A binder for this nucleotidyltransferase from Cyanobacteriota faced a problem of mixed chemistry. The site combined helix, strand and loop, and set aliphatic and aromatic side chains alongside glutamates. Nonpolar groups reward a close fit that excludes water, whereas charged groups are costly to bury without a partner.

Target sequence (possibly one domain of the protein): MAATIQKLATAFPLPYEQLVDFCESWEVTELALFGSILRDDFGPESDIDFLVTFAPNSHRSLLDLVKMEQQLENLLCRKVDLITKKSIEQSHNWIRRQAILDTAQVIYAT

Starting nanobody sequence: EVQLVESGGGVVQPGGSLRLSCVASRISISKSPMAWYRQTPGNQRDWLATIFIGGFTFYADSVKGRFTVSRDNAKNTVYLQMNSLRPEDTALYYCRDERRGYWGQGTLVTVSS

Predicted complex (target, then binder):
């Protein structure tokens, strides 16, 4: 018997109290949304894209980022793409870098 | 005691407008996303709109283009401007502090011809 995962009809309302707990546990200093969630083409199958900034002395491995994505996916019942602000700022793909940095909307900050 | 107090509800004709207010006391809303919900009898509360700390706003499809959420942090107040009202907008309207989970008591909006 396959488990049924109830998807959110929209990304909102976000479970903000749990997002705060998540950010505190991982030493996140800023969490922002970007991508289709900010546009009219966001739909039930769209991923939720997050841009994350960590505390200055925090080191996060690729395994940590995968764990963070899994935690957010469980919380939001949606596929999540989690990208660090540092990795976007260092990206050579300037079109993607500009699009993300210019449109991202902060939802949590310390 | 923390309180969120909604006001501005009333009776209005279809196509009319109302502006709701939600005043917070004993907390500052400046660091909280604030949201509006509505409820009809026998149903769960439906999310309508959220305004985040940076001023970014989201709307449910049912109200997009007709309702506008805004905030005035200096007055510790959130607003919902409702335009082009329809009979199906008749409900009890609540504001919510999304960071802390506090609810207001609600203000009734009735849209009838």
């Amino acid at each position: 018997m396959a488990a049924t995962i109830q998807k959110l009809a929209t990304a909102f309302p976000l479970p903000y109290e749990q997002l705060v707990d998540f950010c505190e546990s991982w030493e996140v200093t800023e969490l922002a949304l970007f991508g289709s969630i900010l546009r009219d083409d966001f739909g039930p199958e769209s991923d939720i894209d997050f841009l994350v900034t960590f505390a200055p002395n925090s080191h996060r491995s690729l395994l940590d980022l995968v764990k963070m994505e899994q935690q957010l996916e469980n919380l939001l019942c949606r596929k999540v793409d989690l990208i660090t602000k540092k990795s976007i700022e260092q990206s050579h793909n300037w079109i993607r870098r500009q699009a993300i940095l210019d449109t991202a909307q902060v939802i949590y900050a310390t | 005691e923390v309180q969120l107090v909604e006001s501005g509800g009333g009776v209005v004709q279809p196509g009319g407008s109302l502006r709701l207010s939600c005043v917070a006391s004993r907390i500052s809303i400046s660091k909280s996303p604030m949201a509006w919900y509505r409820q009809t009898p026998g149903n769960q509360r439906d999310w309508l709109a959220t305004i985040f700390i940076g001023g970014f706003t989201f709307y449910a499809d049912s109200v997009k283009g007709r309702f506008t959420v805004s905030r005035d942090n200096a007055k510790n107040t959130v607003y919902l401007q409702m335009n082009s009202l329809r009979p199906e907008d008749t409900a009890l309207y609540y504001c919510r502090d999304e960071r802390r989970g506090y609810w207001g008591q609600g203000t009734l909006v009735t849209v009838s011809s």

All structures and binding effects described here came from computer models, and none was measured. Residues are numbered sequentially along each chain, not by an antibody scheme. Every substitution was in the nanobody, and each mutant was compared with the parent, the best design up to that point.

## Mutant 1: F56→L

F56 lay in CDR2 of the starting nanobody, which the model could not place reliably on the target, so its contacts were unknown. With leucine there, computed binding went up, and the mutant became the parent. L56 rested against target L38 and Q105, where a smaller, more pliable hydrocarbon probably fitted better than a ring.

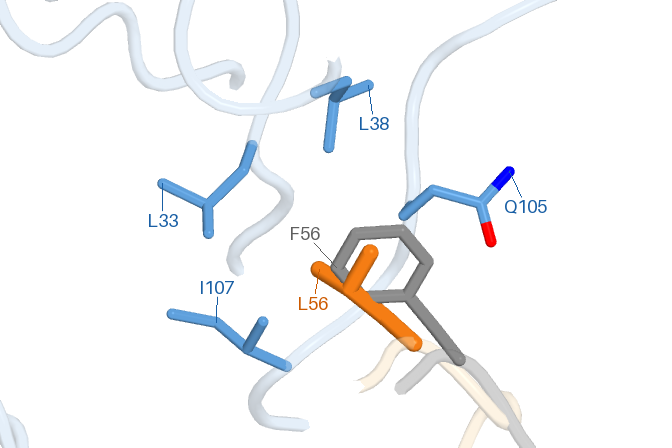
F56→L near target L33, L38, Q105 and I107, with the old side chain gray, the new one orange and target residues blue. Throughout, dashed lines are the polar contacts of just the one model drawn; the description keeps to bonds found in a majority of the models.

## Mutant 2: I53→S, R96→K, E98→H

I53 in CDR2 lay along target V106, I107, Y108 and A109. In CDR3, R96 formed a salt bridge with target E17, and E98 grazed Y16 and E17. The mutant was predicted to bind far worse and was discarded. It had no dependable binding geometry. Serine would have left the strand's nonpolar surface uncovered, but the three effects could not be separated.

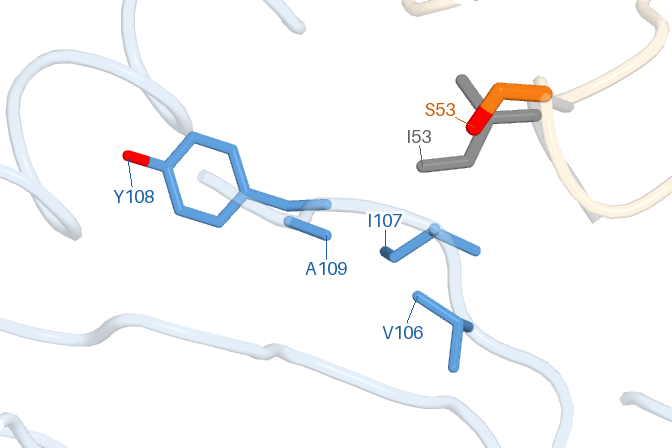
I53→S, superimposed on the parent's pose, beside target V106 to A109.

## Mutant 3: R99→G

R99 in CDR3 leaned against target Y16. Replacing it with glycine was expected to hurt greatly, so arginine stayed. The model no longer settled on a complex. Glycine offered nothing to lay against the ring, and may also have loosened the loop.

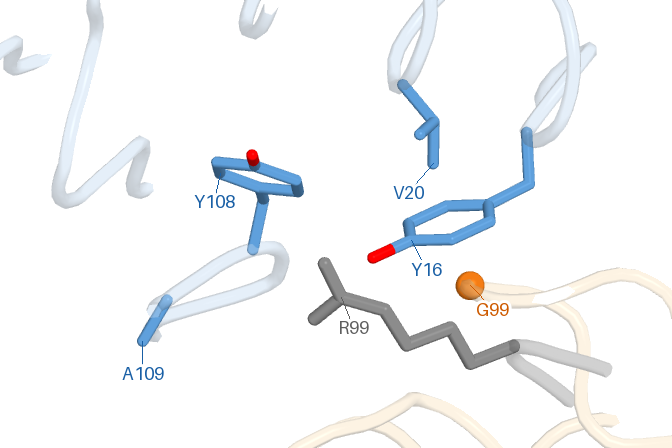
R99→G near target Y16, V20, Y108 and A109.

## Mutant 4: F52→Y, G54→K, R99→G

In CDR2, F52 contacted target L14, Y16 and I107, and G54 brushed Q105 and V106, while R99 met Y16. This mutant came out far behind in the prediction and was dropped. Its placement was uncertain, but R99→G had done as much alone, so the result said little about the other two substitutions.

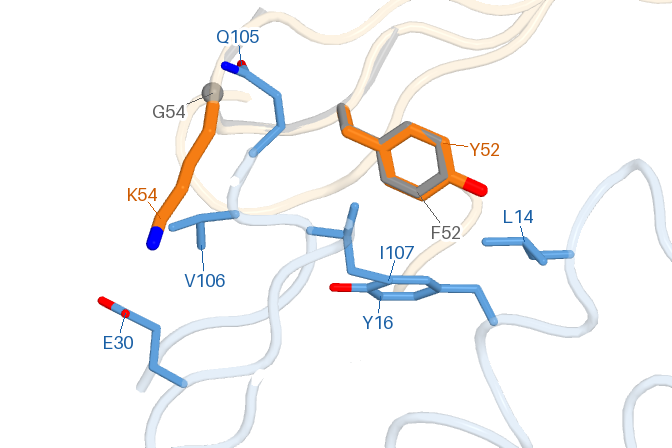
F52→Y and G54→K, overlaid on the parent's pose, near target L14, Y16, V106 and I107.

## Mutant 5: F52→L, R96→Y, G101→D

Besides the F52 contacts with target L14, Y16 and I107, the parent had two links from CDR3 to target E17: the R96 salt bridge and a hydrogen bond from the G101 backbone. Computed binding fell steeply, and the parent was kept. No reliable pose emerged. Removing a positive charge and adding a negative one near E17 may have been costly, as may losing the ring at 52.

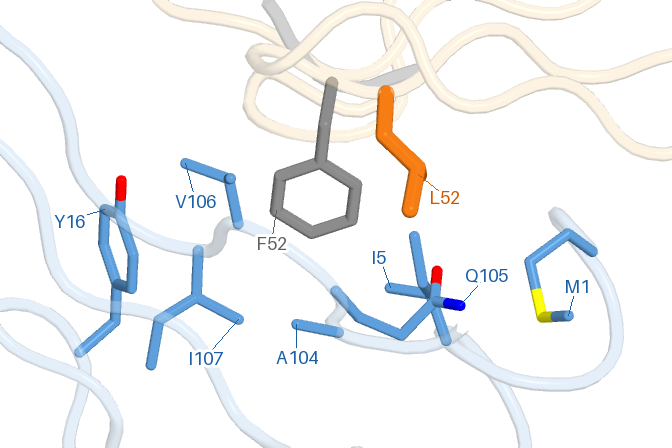
F52→L near target Y16, V106 and I107.

## Mutant 6: F52→Y

This substitution added a hydroxyl to the ring that touched target L14, Y16 and I107. Predicted binding was essentially unchanged, and the parent kept phenylalanine. Y52 still met Y16 and I107, though not L14, suggesting that the ring did the work and the hydroxyl was merely tolerated.

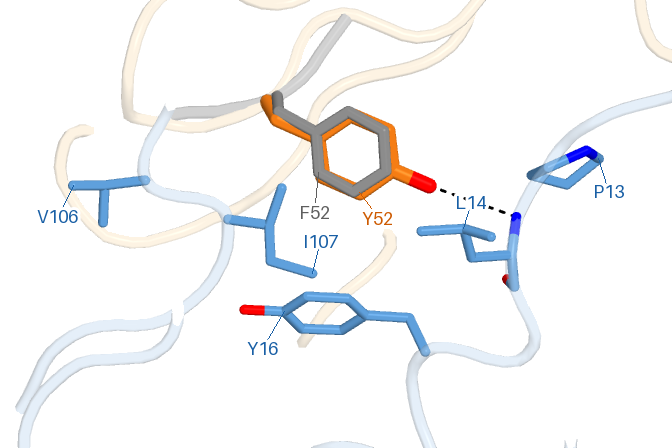
F52→Y among target L14, Y16 and I107.

## Mutant 7: G54→S, L56→I, F58→Y

All three positions were in CDR2, where G54 skimmed target Q105 and V106, L56 met L38 and Q105, and F58 lay against F12. By the model, the mutant was much less likely to bind, and it was set aside. It could not be positioned with confidence. Branching closer to the backbone at 56, or a hydroxyl in the nonpolar surroundings of 58, might have spoiled the fit, but neither was tested alone.

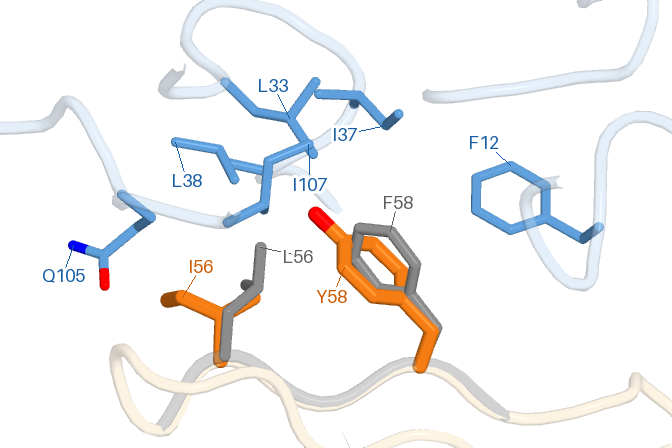
F58→Y and L56→I, laid over the parent's pose, near target F12, I37, L38 and Q105.

## Mutant 8: I53→V, E98→Q, R99→Y

I53 covered target V106 to A109, E98 lightly touched Y16 and E17, and R99 pressed on Y16. Together the substitutions were expected to hurt severely, and none was retained. The pose became indeterminate. Losing arginine was a plausible cause, given mutant 3, although the shorter side chain at 53 or the lost charge at 98 could have contributed.

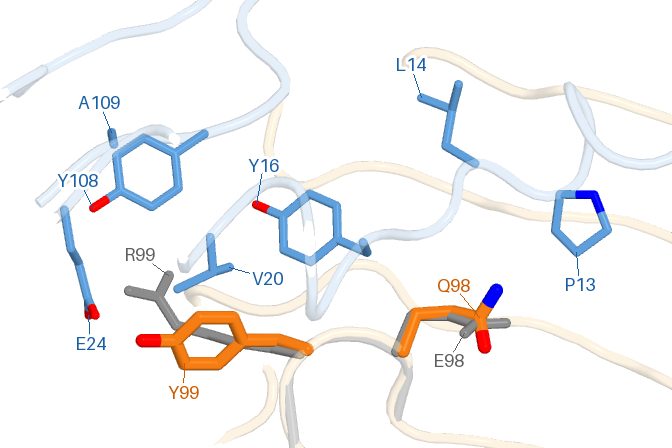
R99→Y and E98→Q, superimposed on the parent's pose, near target Y16, V20 and E24.

## Mutant 9: P33→N

P33 in CDR1 sat against target Y16. With asparagine in its place, computed binding went down sharply, and proline remained. The model found no convincing arrangement, perhaps because a polar amide was poorly suited to close quarters with the aromatic ring.

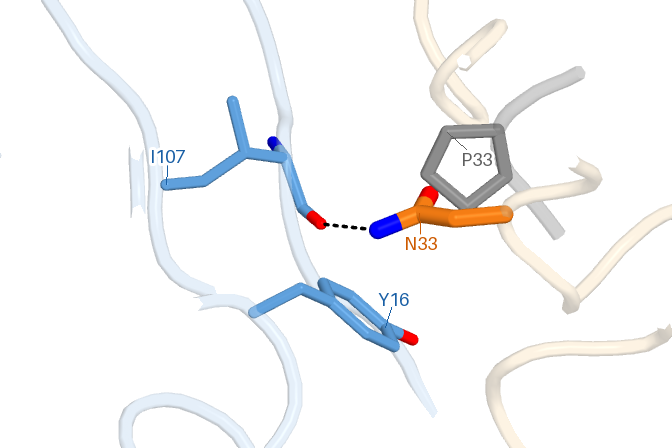
P33→N beside target Y16 and I107.

## Mutant 10: K31→R, T50→V, L56→R

K31 in CDR1 just reached target A109 and T110, T50 in CDR2 had no consistent partner, and L56 contacted L38 and Q105. The prediction put this mutant far behind the parent, which stood. No trustworthy complex was obtained. Placing a charge against target L38 was the most suspect change, though it was not isolated.

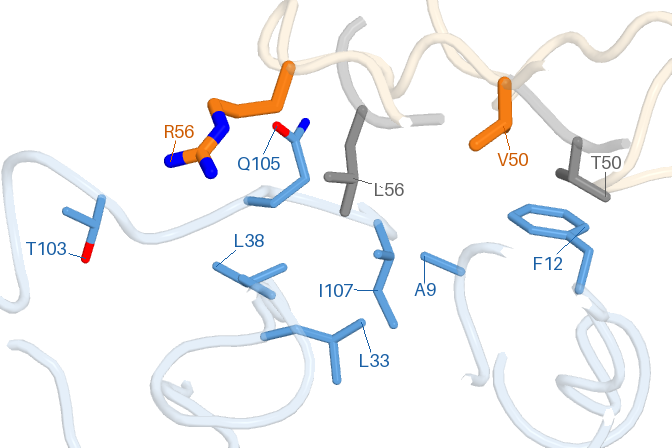
L56→R and T50→V near target F12, L33, L38 and Q105.

## Mutant 11: K31→N, F52→Y, G54→K

K31 made glancing contact with target A109 and T110, as G54 did with Q105 and V106, while F52 met L14, Y16 and I107. The mutant was predicted to bind better and became the parent, carrying all three substitutions forward.

N31 had no steady partner, and Y52 touched target Y16 and I107. K54 lay against V106, a contact that I53 gave up. The lysine's methylene groups may have covered the valine while its charge stayed in water, but the gain could be assigned only to the combination.

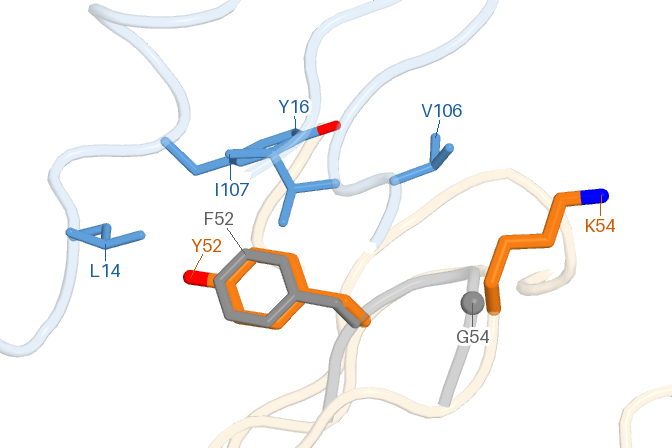
F52→Y and G54→K near target L14, Y16, V106 and I107.

## Mutant 12: E98→K

This substitution reversed the charge of a residue that only brushed target Y16 and E17. The model judged binding far less likely, and glutamate was kept. The mutant lacked a well-defined pose. The contacts did not explain this, since charge alone would have favored lysine near E17. E98 may have helped shape its own arginine-rich loop.

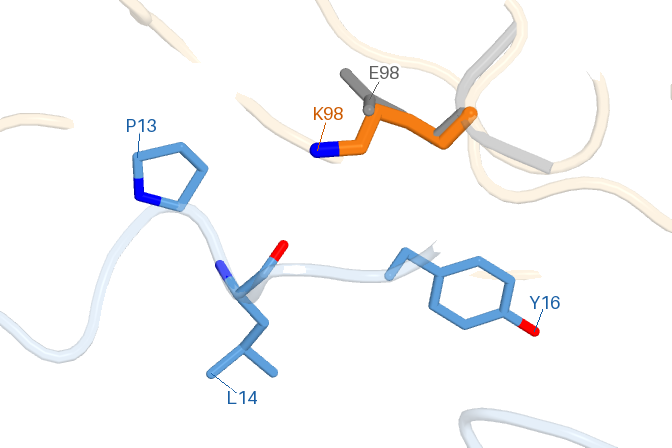
E98→K, overlaid on the parent's pose, near target P13, L14 and Y16.

## Mutant 13: I53→D, F58→V, R96→D

In this parent, I53 touched target I107 and Y108, F58 nestled among F12, L33 and I37, and R96 no longer had a regular partner. Computed binding dropped a long way, and the mutant was abandoned. The model could not seat it reliably. A carboxylate against the strand and a smaller side chain in the nonpolar cluster were both plausible liabilities, with their shares unknown.

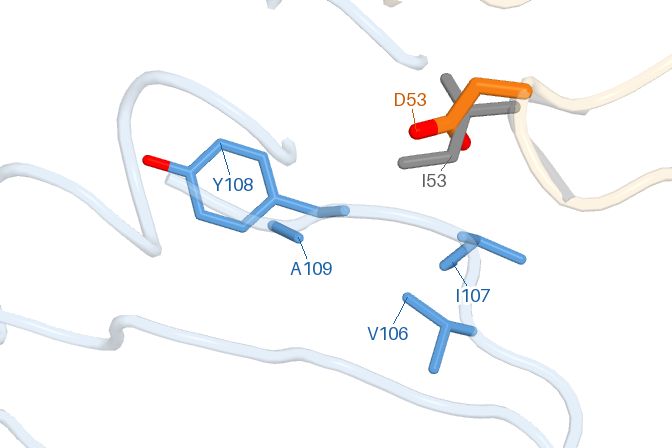
I53→D, laid over the parent's pose, beside target V106 to A109.

## Mutant 14: N31→K

N31, which made no lasting contact with the target, was returned to lysine. The mutant came out about level in the prediction, so asparagine stayed. K31 formed a hydrogen bond to the backbone of target T110, but such an exposed bond probably gained little over bonding to water. Since F52→Y alone had also been neutral, the result pointed indirectly to K54 as the useful change in mutant 11.

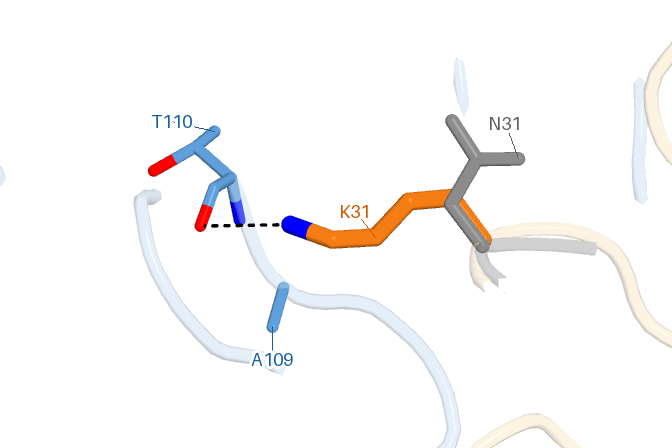
N31→K near target A109 and T110.

## Mutant 15: L56→P

L56 rested on target L38 and Q105. Proline at this position was predicted to bind much worse, and leucine was retained. No stable placement was found. Proline has a shorter reach, lacks a backbone NH and restricts the chain, so it could have disturbed both the contact and the shape of CDR2.

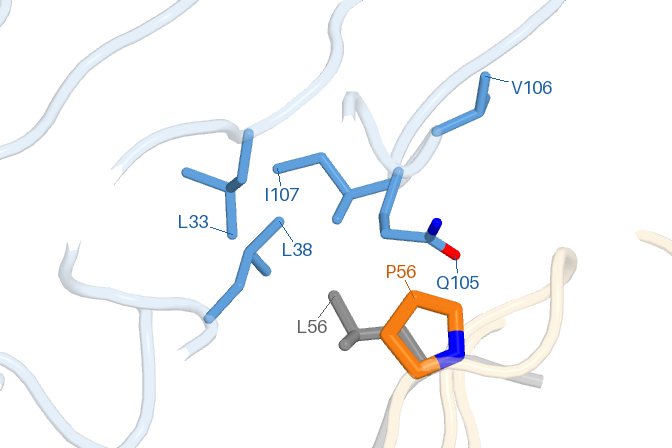
L56→P, superimposed on the parent's pose, near target L33, L38 and Q105.

## Mutant 16: P33→A

P33 lay against target Y16. With alanine there, computed binding went up greatly, and the mutant became the parent.

A33 kept the Y16 contact, and the new interactions appeared elsewhere. I53 regained target V106, while E98 settled against Y16 and formed a backbone-to-backbone hydrogen bond with E17. A small nonpolar side chain probably let the neighboring loops close in on the target, a reading consistent with the poor result for the larger, polar asparagine.

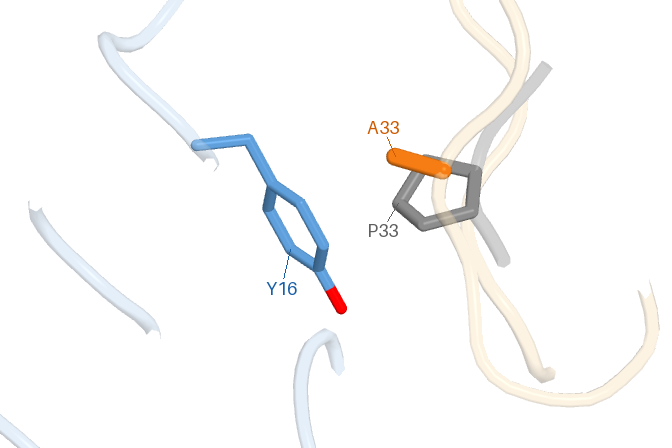
P33→A beside target Y16.

## Mutant 17: A33→V, I53→H, L56→I

A33 touched target Y16, I53 spanned V106 to A109, and L56 met L38 and Q105. This set was expected to hurt badly and was not carried forward. The binding geometry was left unresolved. Valine may have crowded Y16, histidine may have suited the strand poorly, and L56→I had appeared in mutant 7 with the same outcome, so no single cause could be named.

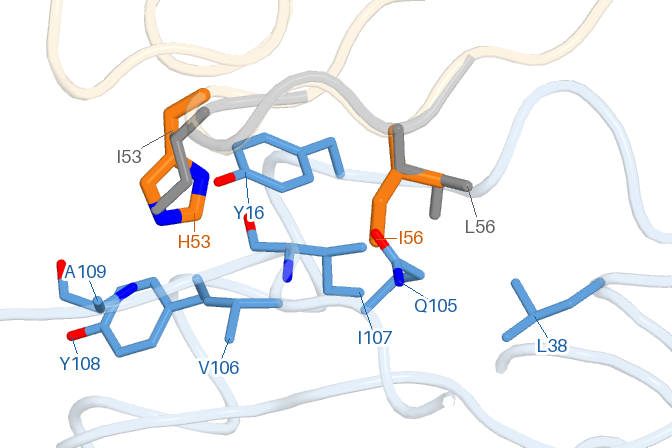
I53→H and L56→I, overlaid on the parent's pose, near target L38 and Q105 to A109.

## Mutant 18: T50→I

T50 made only slight contact with target P13. The isoleucine mutant was less likely to bind, by the model, and threonine was kept. I50 did press against P13, so the added nonpolar contact did not account for the result. Its bulk may have hindered the fit of neighboring residues.

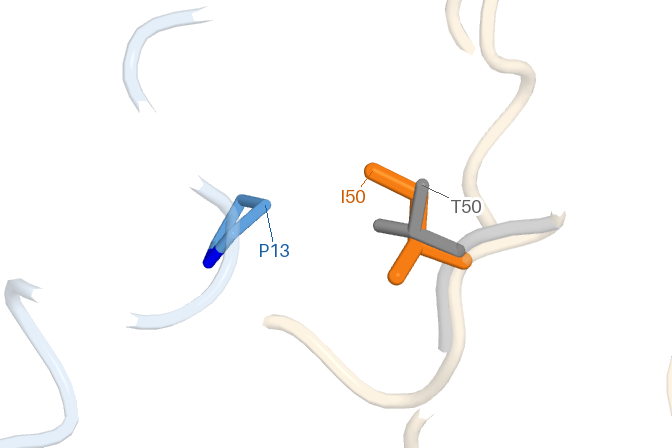
T50→I beside target P13.

## Mutant 19: R99→F

R99 now lay along target Y16 and V20 and formed a salt bridge with E24. Phenylalanine came out far behind in the prediction, leaving the parent in place. The model gave no credible pose. A ring could supply nonpolar surface but could not pair with E24, and arginine's combination of reach and charge would also explain the results with glycine and tyrosine.

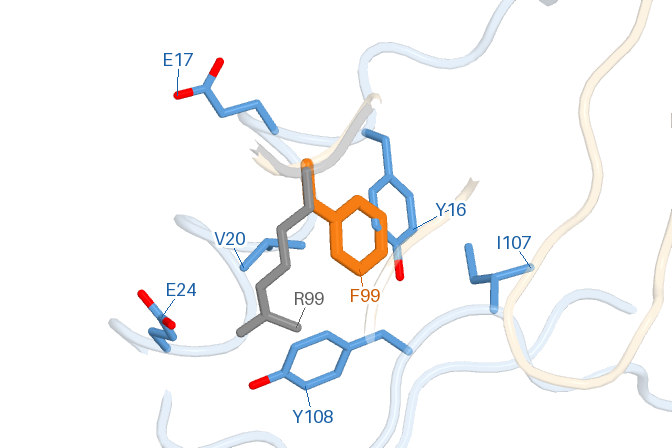
R99→F, laid over the parent's pose, near target Y16, V20 and E24.

## What the site favored

The best design was mutant 16, which carried K31→N, P33→A, F52→Y, G54→K and F56→L. It was predicted to bind far better than the starting nanobody, and its interface was modelled with confidence.

Final nanobody sequence: EVQLVESGGGVVQPGGSLRLSCVASRISISNSAMAWYRQTPGNQRDWLATIYIKGLTFYADSVKGRFTVSRDNAKNTVYLQMNSLRPEDTALYYCRDERRGYWGQGTLVTVSS

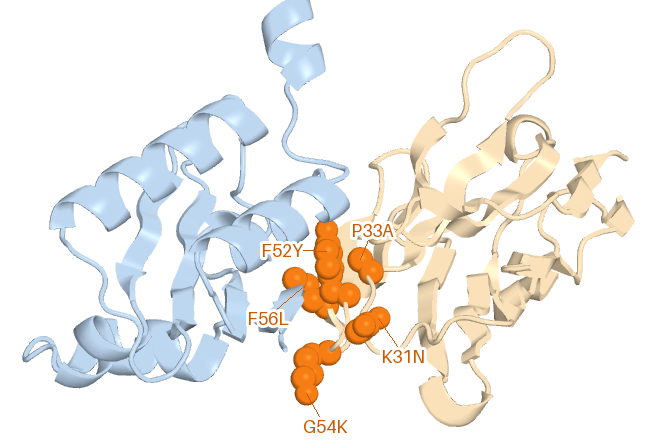
The final complex, with the target pale blue, the nanobody pale orange and side chains that differ from the start as orange spheres.

The predictions favored surrounding target Y16 with a small nonpolar residue at nanobody position 33, an aromatic ring at 52, glutamate at 98 and arginine at 99. That arginine also reached target V20 and E24, while the backbone of E98 bonded to E17.

The rest of the modelled interface was largely nonpolar. Nanobody I53 and K54 covered the target strand from V106 to A109, and L56 fitted against L38 and Q105. F58 met target F12, L33 and I37, and framework W47 met F12 and P13. The case for I53 and F58 rested on their contacts, since neither was changed alone.

Position 31 accepted lysine or asparagine, and position 52 phenylalanine or tyrosine, with little predicted difference. The predictions argued against asparagine or proline at 33, the bulk of isoleucine at 50, phenylalanine or proline at 56, charge reversal at 98, and giving up the arginine at 99.